Student: A histidine sits on a strand at this site, with isoleucines and arginines nearby. What does a binder need to fit such a surface? The target is a bacterial PTS EIIA type-2 domain-containing protein, and the binder is a 69-residue minibinder.

Target sequence: MLLSSVLSPTSILLPIKSEERDSVIRELLEVMQFDSEEISREKIYSAILEREAVSSTGIGEGVAIPHAKCDIQEEMVIAFGITEKPVDFHAMDGKPVRIVFLLLSRKNAAGPHIRMLANIARLMRNDRFAKKILLCKTRGEVLHLITEEESEETK

Starting binder: SPDTAGARIRRALLEEIKAELPEFTDDERRELRRRARAVLAADRRGDHREGARLFTELADYFAELQERR

Co-folded model of the target and the binder:
């Protein structure tokens, strides 16, 4: 499952204006589109924060991937954003974060959930790609860059 | 460094897989643990290319187990 096939343009924030971790997560959650008739967005927000409290999802090199499994109808939904200012996510390498992916998955989709987290982490290990994505000014540029990077990896 | 960052990411994702272990059979859990230990051992000795390769294989095996359910 490709990141570019799951990420909707309407779920891309440039910039994320919030300056604190929990507010960044809430701002991203507010733009995500999903069916949550069985669970409120506030409960989803709490689940993400509970997961973050277990261990930081700030994976290093300025990237965080806050995530949760929850009672949504979709297998998986993703929001992406770049913060206006560096944000403290208590990242594993002690560095502030500017690139944030928010990942929600249906509870019975643990396999796809783990594979997507691994895919995002792998893409972001490429320093050239990470530097390019920080320079994106439009949603279209973000999607194009992700699509291009994923195409090169499958060739 | 990107290699060290990669090892940290794999360790974190192994914890995500570990949380799902109760849903599997004893044999499946044993095999998942064996693969997870191999990833950690490769990364601990600095062989991060091997750690990444083994993690990819583990993630594929895990996904196959999920599809059987």
């Amino acid at each position: 499952m490709l990141l570019s096939s799951v990420l909707s343009p309407t779920s891309i924030l440039l910039p994320i204006k919030s300056e604190e971790r929990d507010s960044v997560i809430r701002e991203l959650l507010e733009v995500m589109q999903f069916d949550s008739e069985e669970i409120s967005r506030e409960k989803i927000y709490s689940a993400i924060l509970e997961r973050e409290a277990v261990s930081s999802t700030g994976i290093g090199e300025g990237v965080a991937i806050p995530h949760a499994k929850c009672d949504i109808q979709e297998e998986m939904v993703i929001a992406f954003g770049i913060t206006e200012k560096p944000v403290d996510f208590h990242a594993m390498d002690g560095k502030p974060v500017r690139i944030v992916f928010l990942l929600l998955s249906r509870k019975n989709a643990a396999g796809p959930h783990i594979r997507m987290l691994a895919n995002i982490a792998r893409l972001m290990r490429n320093d050239r790609f990470a530097k390019k994505i920080l320079l994106c000014k439009t949603r279209g540029e973000v999607l194009h860059l992700i699509t291009e990077e994923e195409s090169e990896e499958t060739k | 460094s990107p290699d060290t960052a990669g090892a940290r990411i794999r360790r974190a994702l192994l914890e995500e897989i570990k949380a799902e272990l109760p849903e599997f059979t004893d044999d499946e859990r044993r095999e998942l643990r064996r693969r997870a230990r191999a990833v950690l051992a490769a990364d601990r000795r600095g062989d991060h290319r091997e750690g990444a390769r083994l993690f990819t294989e583990l993630a594929d095996y895990f996904a196959e187990l999920q599809e059987r359910r």

Tutor: Every structure and binding outcome here comes from a model, and none is measured. The starting binder has no reliable placement on the target. Each step makes swaps in the current lead, the best binder so far, and is judged against it.

Student: The first step changes alanine 63 to serine and glutamate 67 to aspartate in helix 3, with no established contacts to go on. Is this an improvement over the start?

Tutor: No, it is predicted to be on par, so the start remains the current lead. Ser63 only grazes target Gly111 and Arg115, and Asp67 finds no lasting partner.

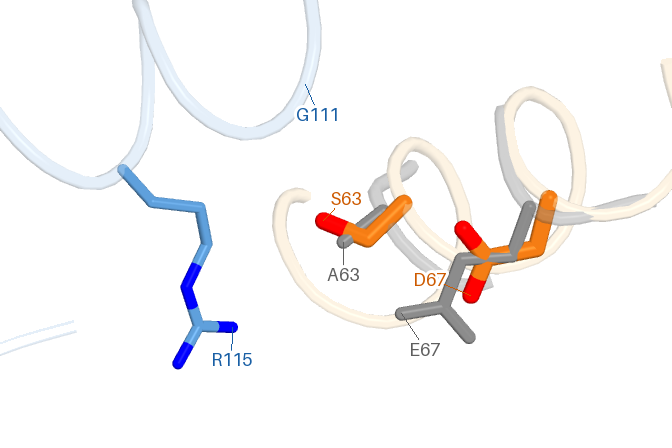
Alanine 63 to serine and glutamate 67 to aspartate, with old side chains gray, new ones orange, and target Gly111 and Arg115 blue. Each close-up shows one of several predicted models, with close polar atoms joined by dashes; the text goes by what most predictions agree on, which may be fewer bonds.

Student: What is the expected outcome of isoleucine 9 to phenylalanine and alanine 19 to glutamate, in helix 1 of that same unplaced binder?

Tutor: Probably much improved binding, and this becomes the current lead. Phe9 nestles against target Ile59, Ile65, Met92 and Ala121, while Glu19 makes no stable contact. The broad ring plausibly fills a hydrophobic pocket, though this step alone cannot separate the swaps.

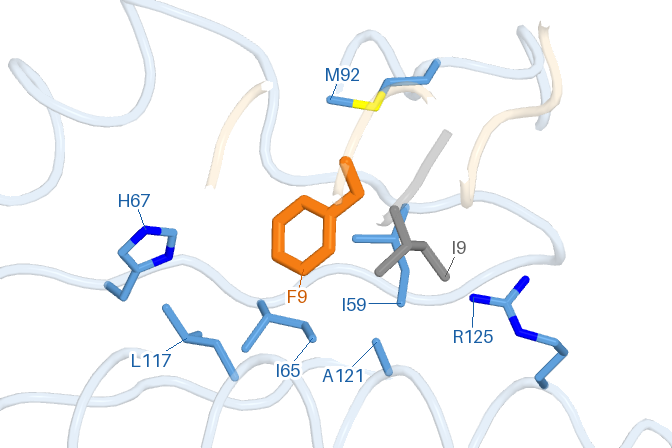
Isoleucine 9 to phenylalanine, with target residues including Ile59, Ile65, Met92 and Ala121.

Student: Take phenylalanine 9 to isoleucine, glutamate 20 to alanine and alanine 38 to glutamate. Phe9 occupies that pocket, Glu20 in helix 1 pairs with target Lys69 and rests on Ala110, and Ala38 in helix 2 has no regular partner. Weaker or stronger?

Tutor: Far weaker, the model predicts, and it can no longer place the binder with confidence. Losing the ring, the salt bridge or both could be responsible.

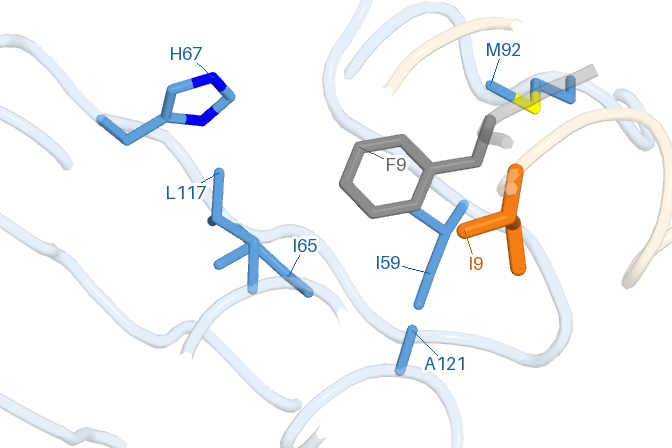
Phenylalanine 9 to isoleucine, with target residues including Ile59, Ile65 and Met92.

Student: Does phenylalanine 9 to isoleucine alone, replacing the ring that meets target Ile59, Ile65, Met92 and Ala121, enhance affinity?

Tutor: No, predicted affinity is greatly diminished, and the placement is again uncertain. This isolates position 9. Both residues are hydrophobic, so the likely difference is shape: branched isoleucine lacks the ring's reach and flat face.

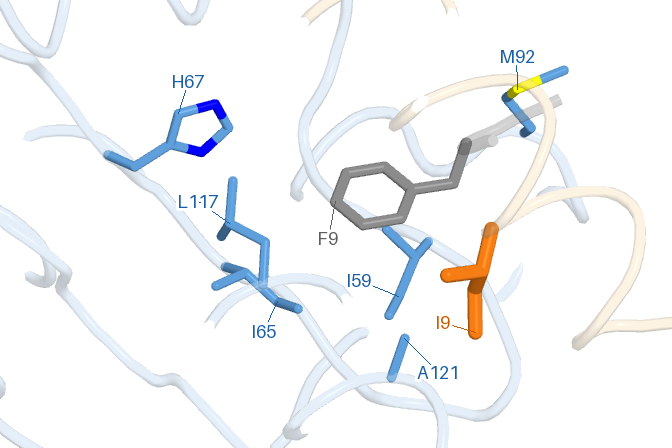
The single swap of phenylalanine 9 to isoleucine, near target Ile59, Ile65, Met92 and Ala121.

Student: Would glutamate 16 to arginine with arginine 33 to glutamate tighten or loosen the grip? Glu16 in helix 1 forms a salt bridge with target Arg51, hydrogen bonds to target His67 and touches Ile114. Arg33 in helix 2 has no consistent contact.

Tutor: It is expected to loosen it greatly. Arg16 puts a positive charge beside target Arg51, and Phe9 loses target Met92. Repulsion is the likeliest cause, although the helix 2 swap could contribute.

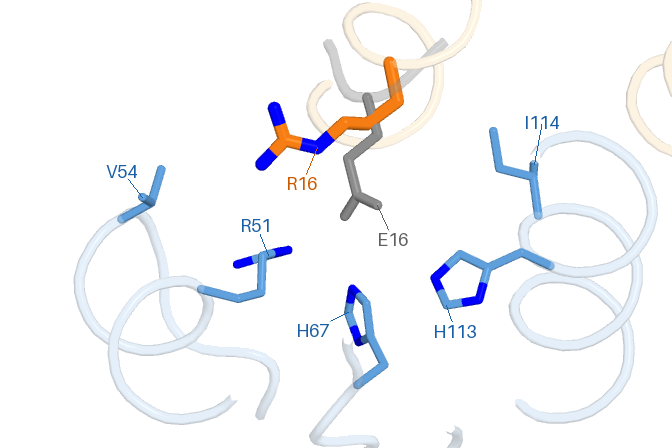
Glutamate 16 to arginine, with target residues including Arg51, His67 and Ile114.

Student: Next come leucine 13 to alanine and glutamate 16 to methionine. Leu13 in helix 1 lies against target Ile114 and Leu117, and Glu16 engages target Arg51, His67 and Ile114. Is this an improvement?

Tutor: No, it is a large predicted setback. Ala13 scarcely reaches target Ile114, Met16 leans on target Lys69, His113 and Ile114, and Phe9 loses target Met92. The methionine's packing apparently cannot make up for the missing leucine and polar bonds together.

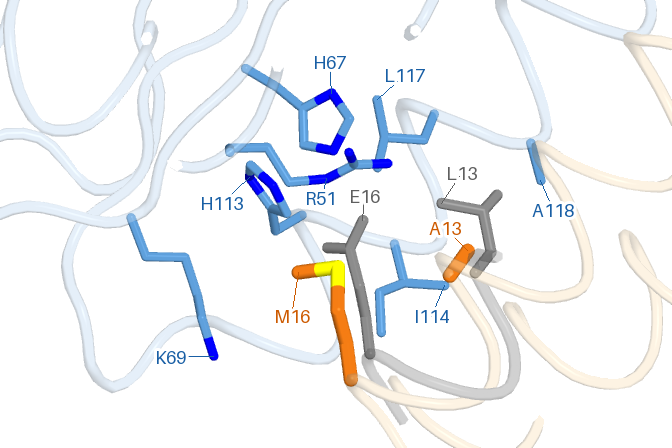
Leucine 13 to alanine and glutamate 16 to methionine, near target Arg51, Lys69, His113, Ile114 and Leu117.

Student: What should I expect from leucine 13 to asparagine and leucine 40 to glutamine? Leu13 covers target Ile114 and Leu117, whereas Leu40 in helix 2 keeps no target contact.

Tutor: Probably much diminished binding. Asn13 only brushes those residues, and Gln40 remains unengaged. Glu16 gains a salt bridge to target Lys69 and binder Ala59 meets target Ile114, but Phe9 loses target Met92. As with alanine, position 13 seems to lack the hydrophobic bulk this patch needs, though neither swap is tested alone.

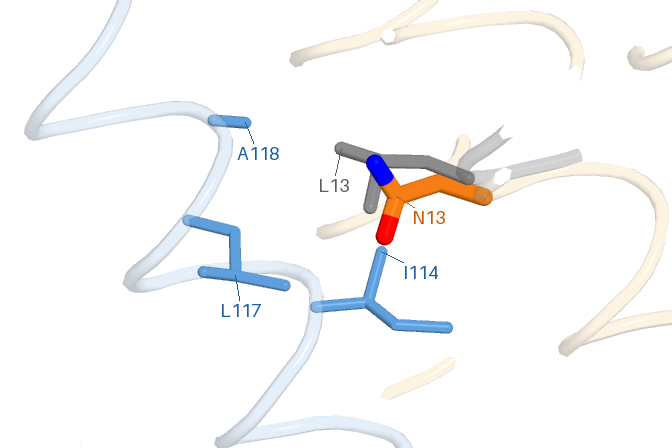
Leucine 13 to asparagine, with target Ile114, Leu117 and Ala118.

Student: Weaker or stronger with glycine 6 to histidine and glutamate 16 to aspartate? Gly6 in helix 1 just skims target Ile59, and Glu16 holds target Arg51 and His67.

Tutor: Neither, by the prediction, so the current lead stays. His6 settles against target Ala121 and Arg125, while the shorter Asp16 hardly reaches target Arg51, His67 and Ile114. Keeping the negative charge may be enough, or the histidine may offset a loss.

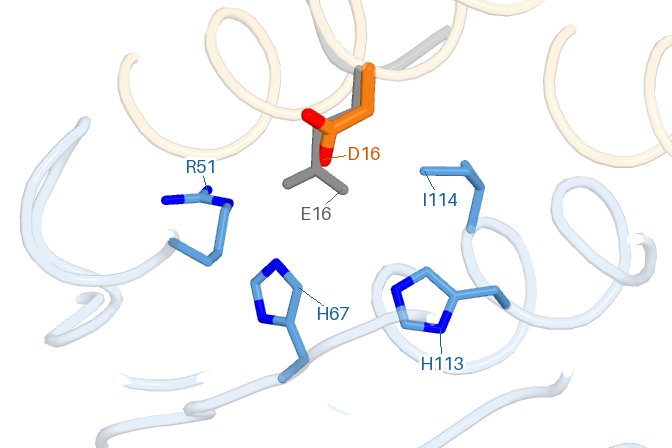
Glutamate 16 to aspartate, with target Arg51, His67, His113 and Ile114.

Student: Consider leucine 13 to arginine, alanine 59 to isoleucine and phenylalanine 62 to tyrosine. Leu13 sits on its hydrophobic patch. In helix 3, Ala59 touches target Arg115, and Phe62 covers target Ala110, Gly111 and Ile114. Is affinity enhanced?

Tutor: No, computed affinity is sharply diminished, and no dependable pose remains. A charge on the hydrophobic patch, crowding at binder position 59 or the added hydroxyl could each be the cause.

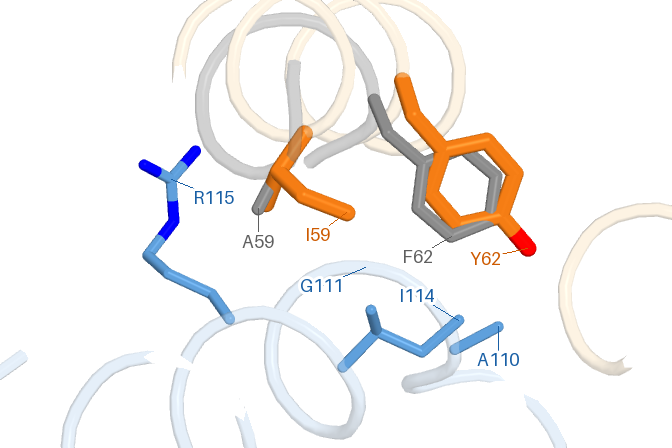
Phenylalanine 62 to tyrosine and alanine 59 to isoleucine, with target Ala110, Gly111, Ile114 and Arg115.

Student: Would alanine 52 to methionine, aspartate 60 to asparagine and glutamate 64 to aspartate tighten or loosen the grip? Of these helix 3 residues, only Asp60 has a firm contact, a salt bridge with target Arg115.

Tutor: Tighten it, the model says, and all three enter the current lead. Met52 lies along target Arg122 and Arg125, Asn60 and Asp64 graze target Arg115, and binder Arg10 no longer sits close to target Arg125. Methionine packing against the arginines' carbon stems may outweigh the lost salt bridge, but the credit belongs to the set.

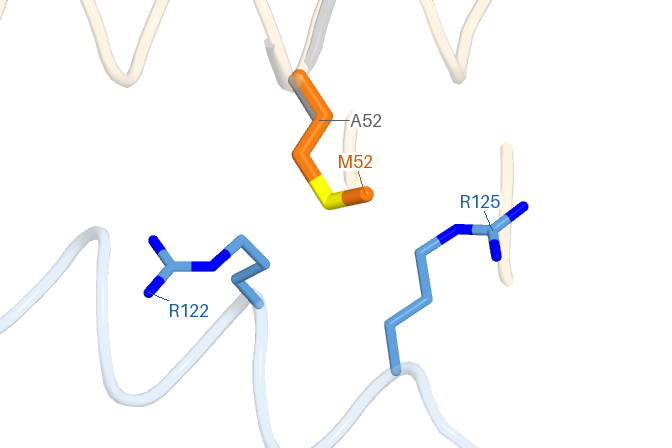
Alanine 52 to methionine, with target Arg122 and Arg125.

Student: Is glutamine 66 to methionine an improvement? Gln66 in helix 3 touches target Ala110 and hydrogen bonds to the backbone there and at Gly111.

Tutor: Yes, a predicted improvement, and it is carried forward. Met66 rests on target Gly111, and Met52 adds target Ala118 and Ala121, though binder Phe55 leaves target Ile114. Hydrogen bonds near the surface compete with water, so nonpolar packing may be worth more here.

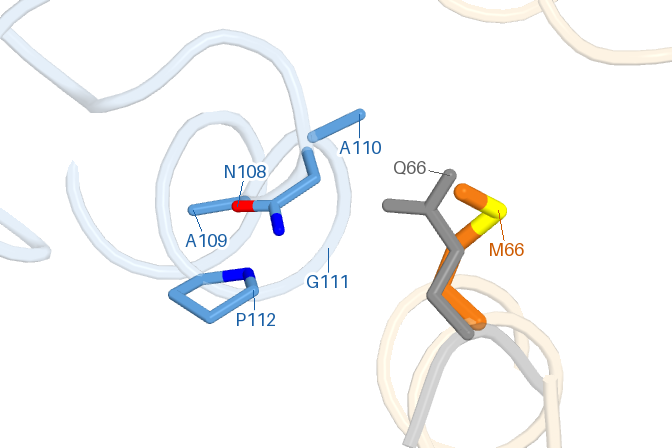
Glutamine 66 to methionine, with target residues including Ala110, Gly111 and Pro112.

Student: What is expected from isoleucine 17 to leucine and methionine 66 to phenylalanine? Ile17 in helix 1 contacts target Ile114, and Met66 contacts target Gly111.

Tutor: Probably diminished binding. Phe66 covers target Ala110 and Gly111, and binder Glu67 pairs with target Arg115. However, Leu17 loses its hold, and Met52 leaves target Ala118 and Ala121. The lost packing may outweigh the gains.

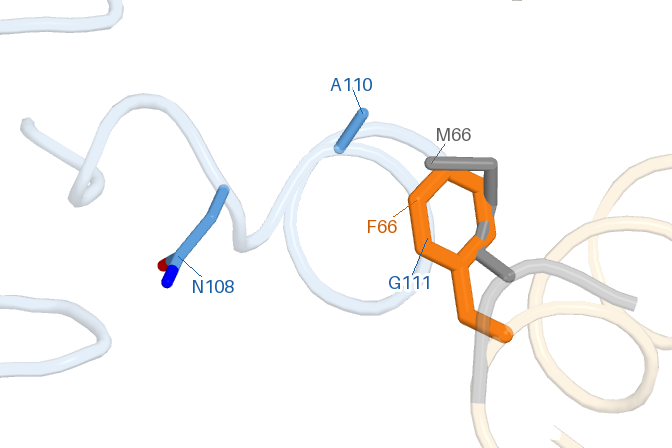
Methionine 66 to phenylalanine, with target Asn108, Ala110 and Gly111.

Student: In the current lead, Phe9 touches target Thr57, Ile59, Ile65, His67 and Ala121. Weaker or stronger with phenylalanine 9 to isoleucine now?

Tutor: Far weaker in the prediction, with no trustworthy placement. The gains in helix 3 apparently cannot stand in for the ring.

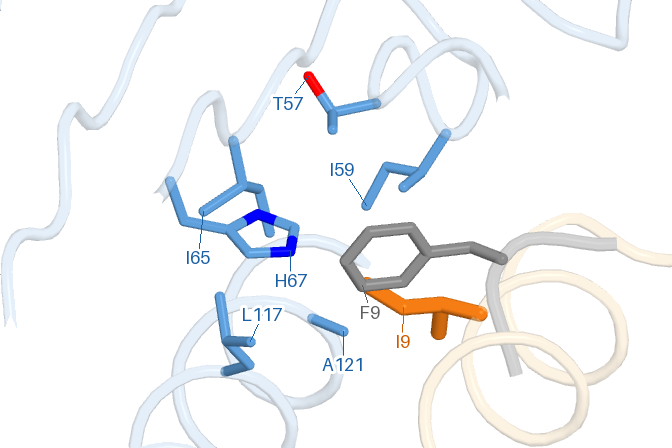
Phenylalanine 9 to isoleucine, with target residues including Thr57, Ile59, Ile65 and His67.

Student: Does glutamate 20 to methionine with alanine 59 to serine enhance affinity? Glu20 bridges to target Lys69 and touches Ala110, while binder Ala59 now sits against target Ile114.

Tutor: No, modelled affinity is greatly diminished. Met20 keeps target Ala110 but cannot form the salt bridge. Ser59 only skims target Ile114, Arg115 and Ala118, and Met52 loses target Ala118 and Ala121. Either the missing charge or a hydroxyl in a snug nonpolar spot could explain it.

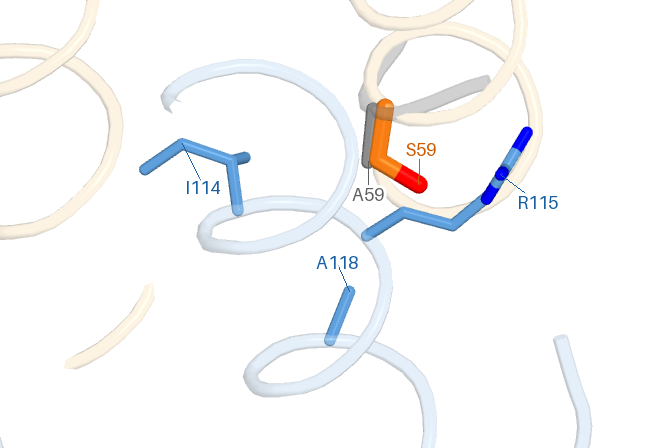
Alanine 59 to serine, with target Ile114, Arg115 and Ala118.

Student: Would asparagine 60 to glutamate and phenylalanine 62 to isoleucine tighten or loosen the grip? Asn60 now hydrogen bonds to target Arg115, and Phe62 spans target Ala110, Gly111 and Ile114.

Tutor: Loosen it greatly, according to the model. Glu60 gains a salt bridge to target Arg115, but Ile62 barely reaches target Gly111. Helix 1 gains contacts with target Met92 while losing some with target Ile59, including Gly6's backbone hydrogen bond. Removing the ring may change how the whole binder sits.

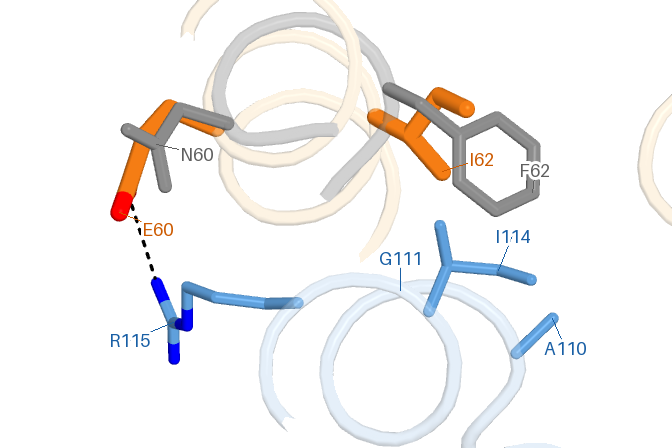
Phenylalanine 62 to isoleucine and asparagine 60 to glutamate, with target Ala110, Gly111, Ile114 and Arg115.

Student: Is glutamate 67 to alanine an improvement? This helix 3 residue has no persistent target contact in the current lead.

Tutor: No, it is predicted to be on par and is not kept. Ala67 is equally unengaged, which probably explains the indifference.

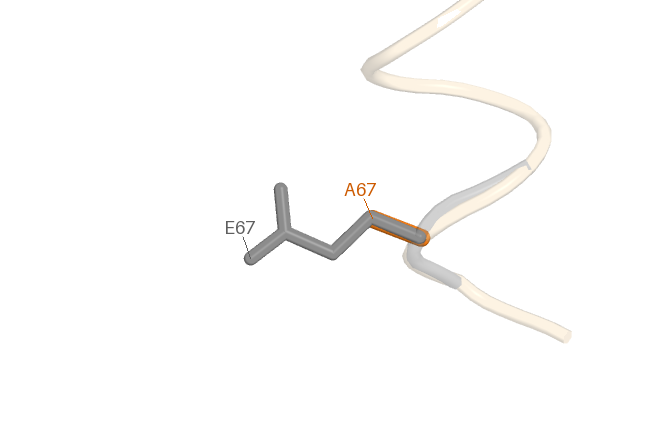
Glutamate 67 to alanine, with no target residue near enough to draw.

Student: What is the expected outcome of phenylalanine 62 to leucine, replacing the ring over target Ala110, Gly111 and Ile114?

Tutor: Probably much diminished binding. Leu62 keeps target Gly111 and Ile114 but misses Ala110. Binder Ala5 and Gly6 lose target Ile59, and new hydrogen bonds to target Met92 and Arg122 do not appear to compensate. This isolates position 62 and suggests that a flat ring suits the shallow surface left by the target's alanine and glycine.

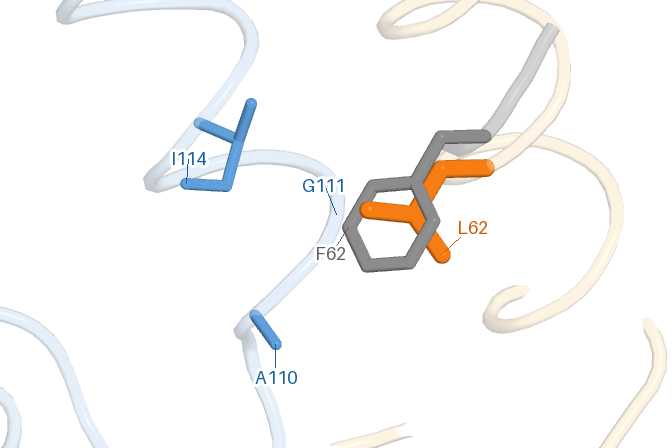
Phenylalanine 62 to leucine, with target Ala110, Gly111 and Ile114.

Student: Which design comes out best overall?

Tutor: The one carrying Phe9, Glu19, Met52, Asn60, Asp64 and Met66. It is predicted to bind far better than the start, with a confidently modelled interface.

Final binder: SPDTAGARFRRALLEEIKEELPEFTDDERRELRRRARAVLAADRRGDHREGMRLFTELANYFADLMERR

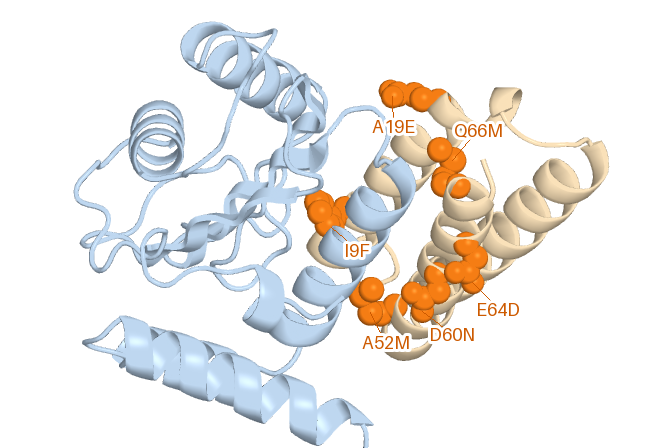
The final complex, with the target pale blue, the binder pale orange and side chains that differ from the start as orange spheres.

Student: So what does this target want from a binder?

Tutor: The predictions favor aromatic anchors on helices 1 and 3: Phe9 in the pocket around target Ile59, Ile65 and His67, and Phe62 over target Ala110, Gly111 and Ile114. Single swaps support both, as well as methionine over glutamine at binder position 66.

With less certainty, since those swaps come in groups, they favor hydrophobic Leu13 and Ile17 and a small Ala59 around target Ile114, with Met52 reaching target Ala118, Ala121 and the nearby arginines. They also favor acids at binder positions 16 and 20, facing target Arg51 and Lys69.

They argue against shrinking either ring to a branched side chain, putting small or polar residues at binder position 13, or placing a positive charge beside target Arg51. A new salt bridge to target Arg115 does not appear to repay lost packing.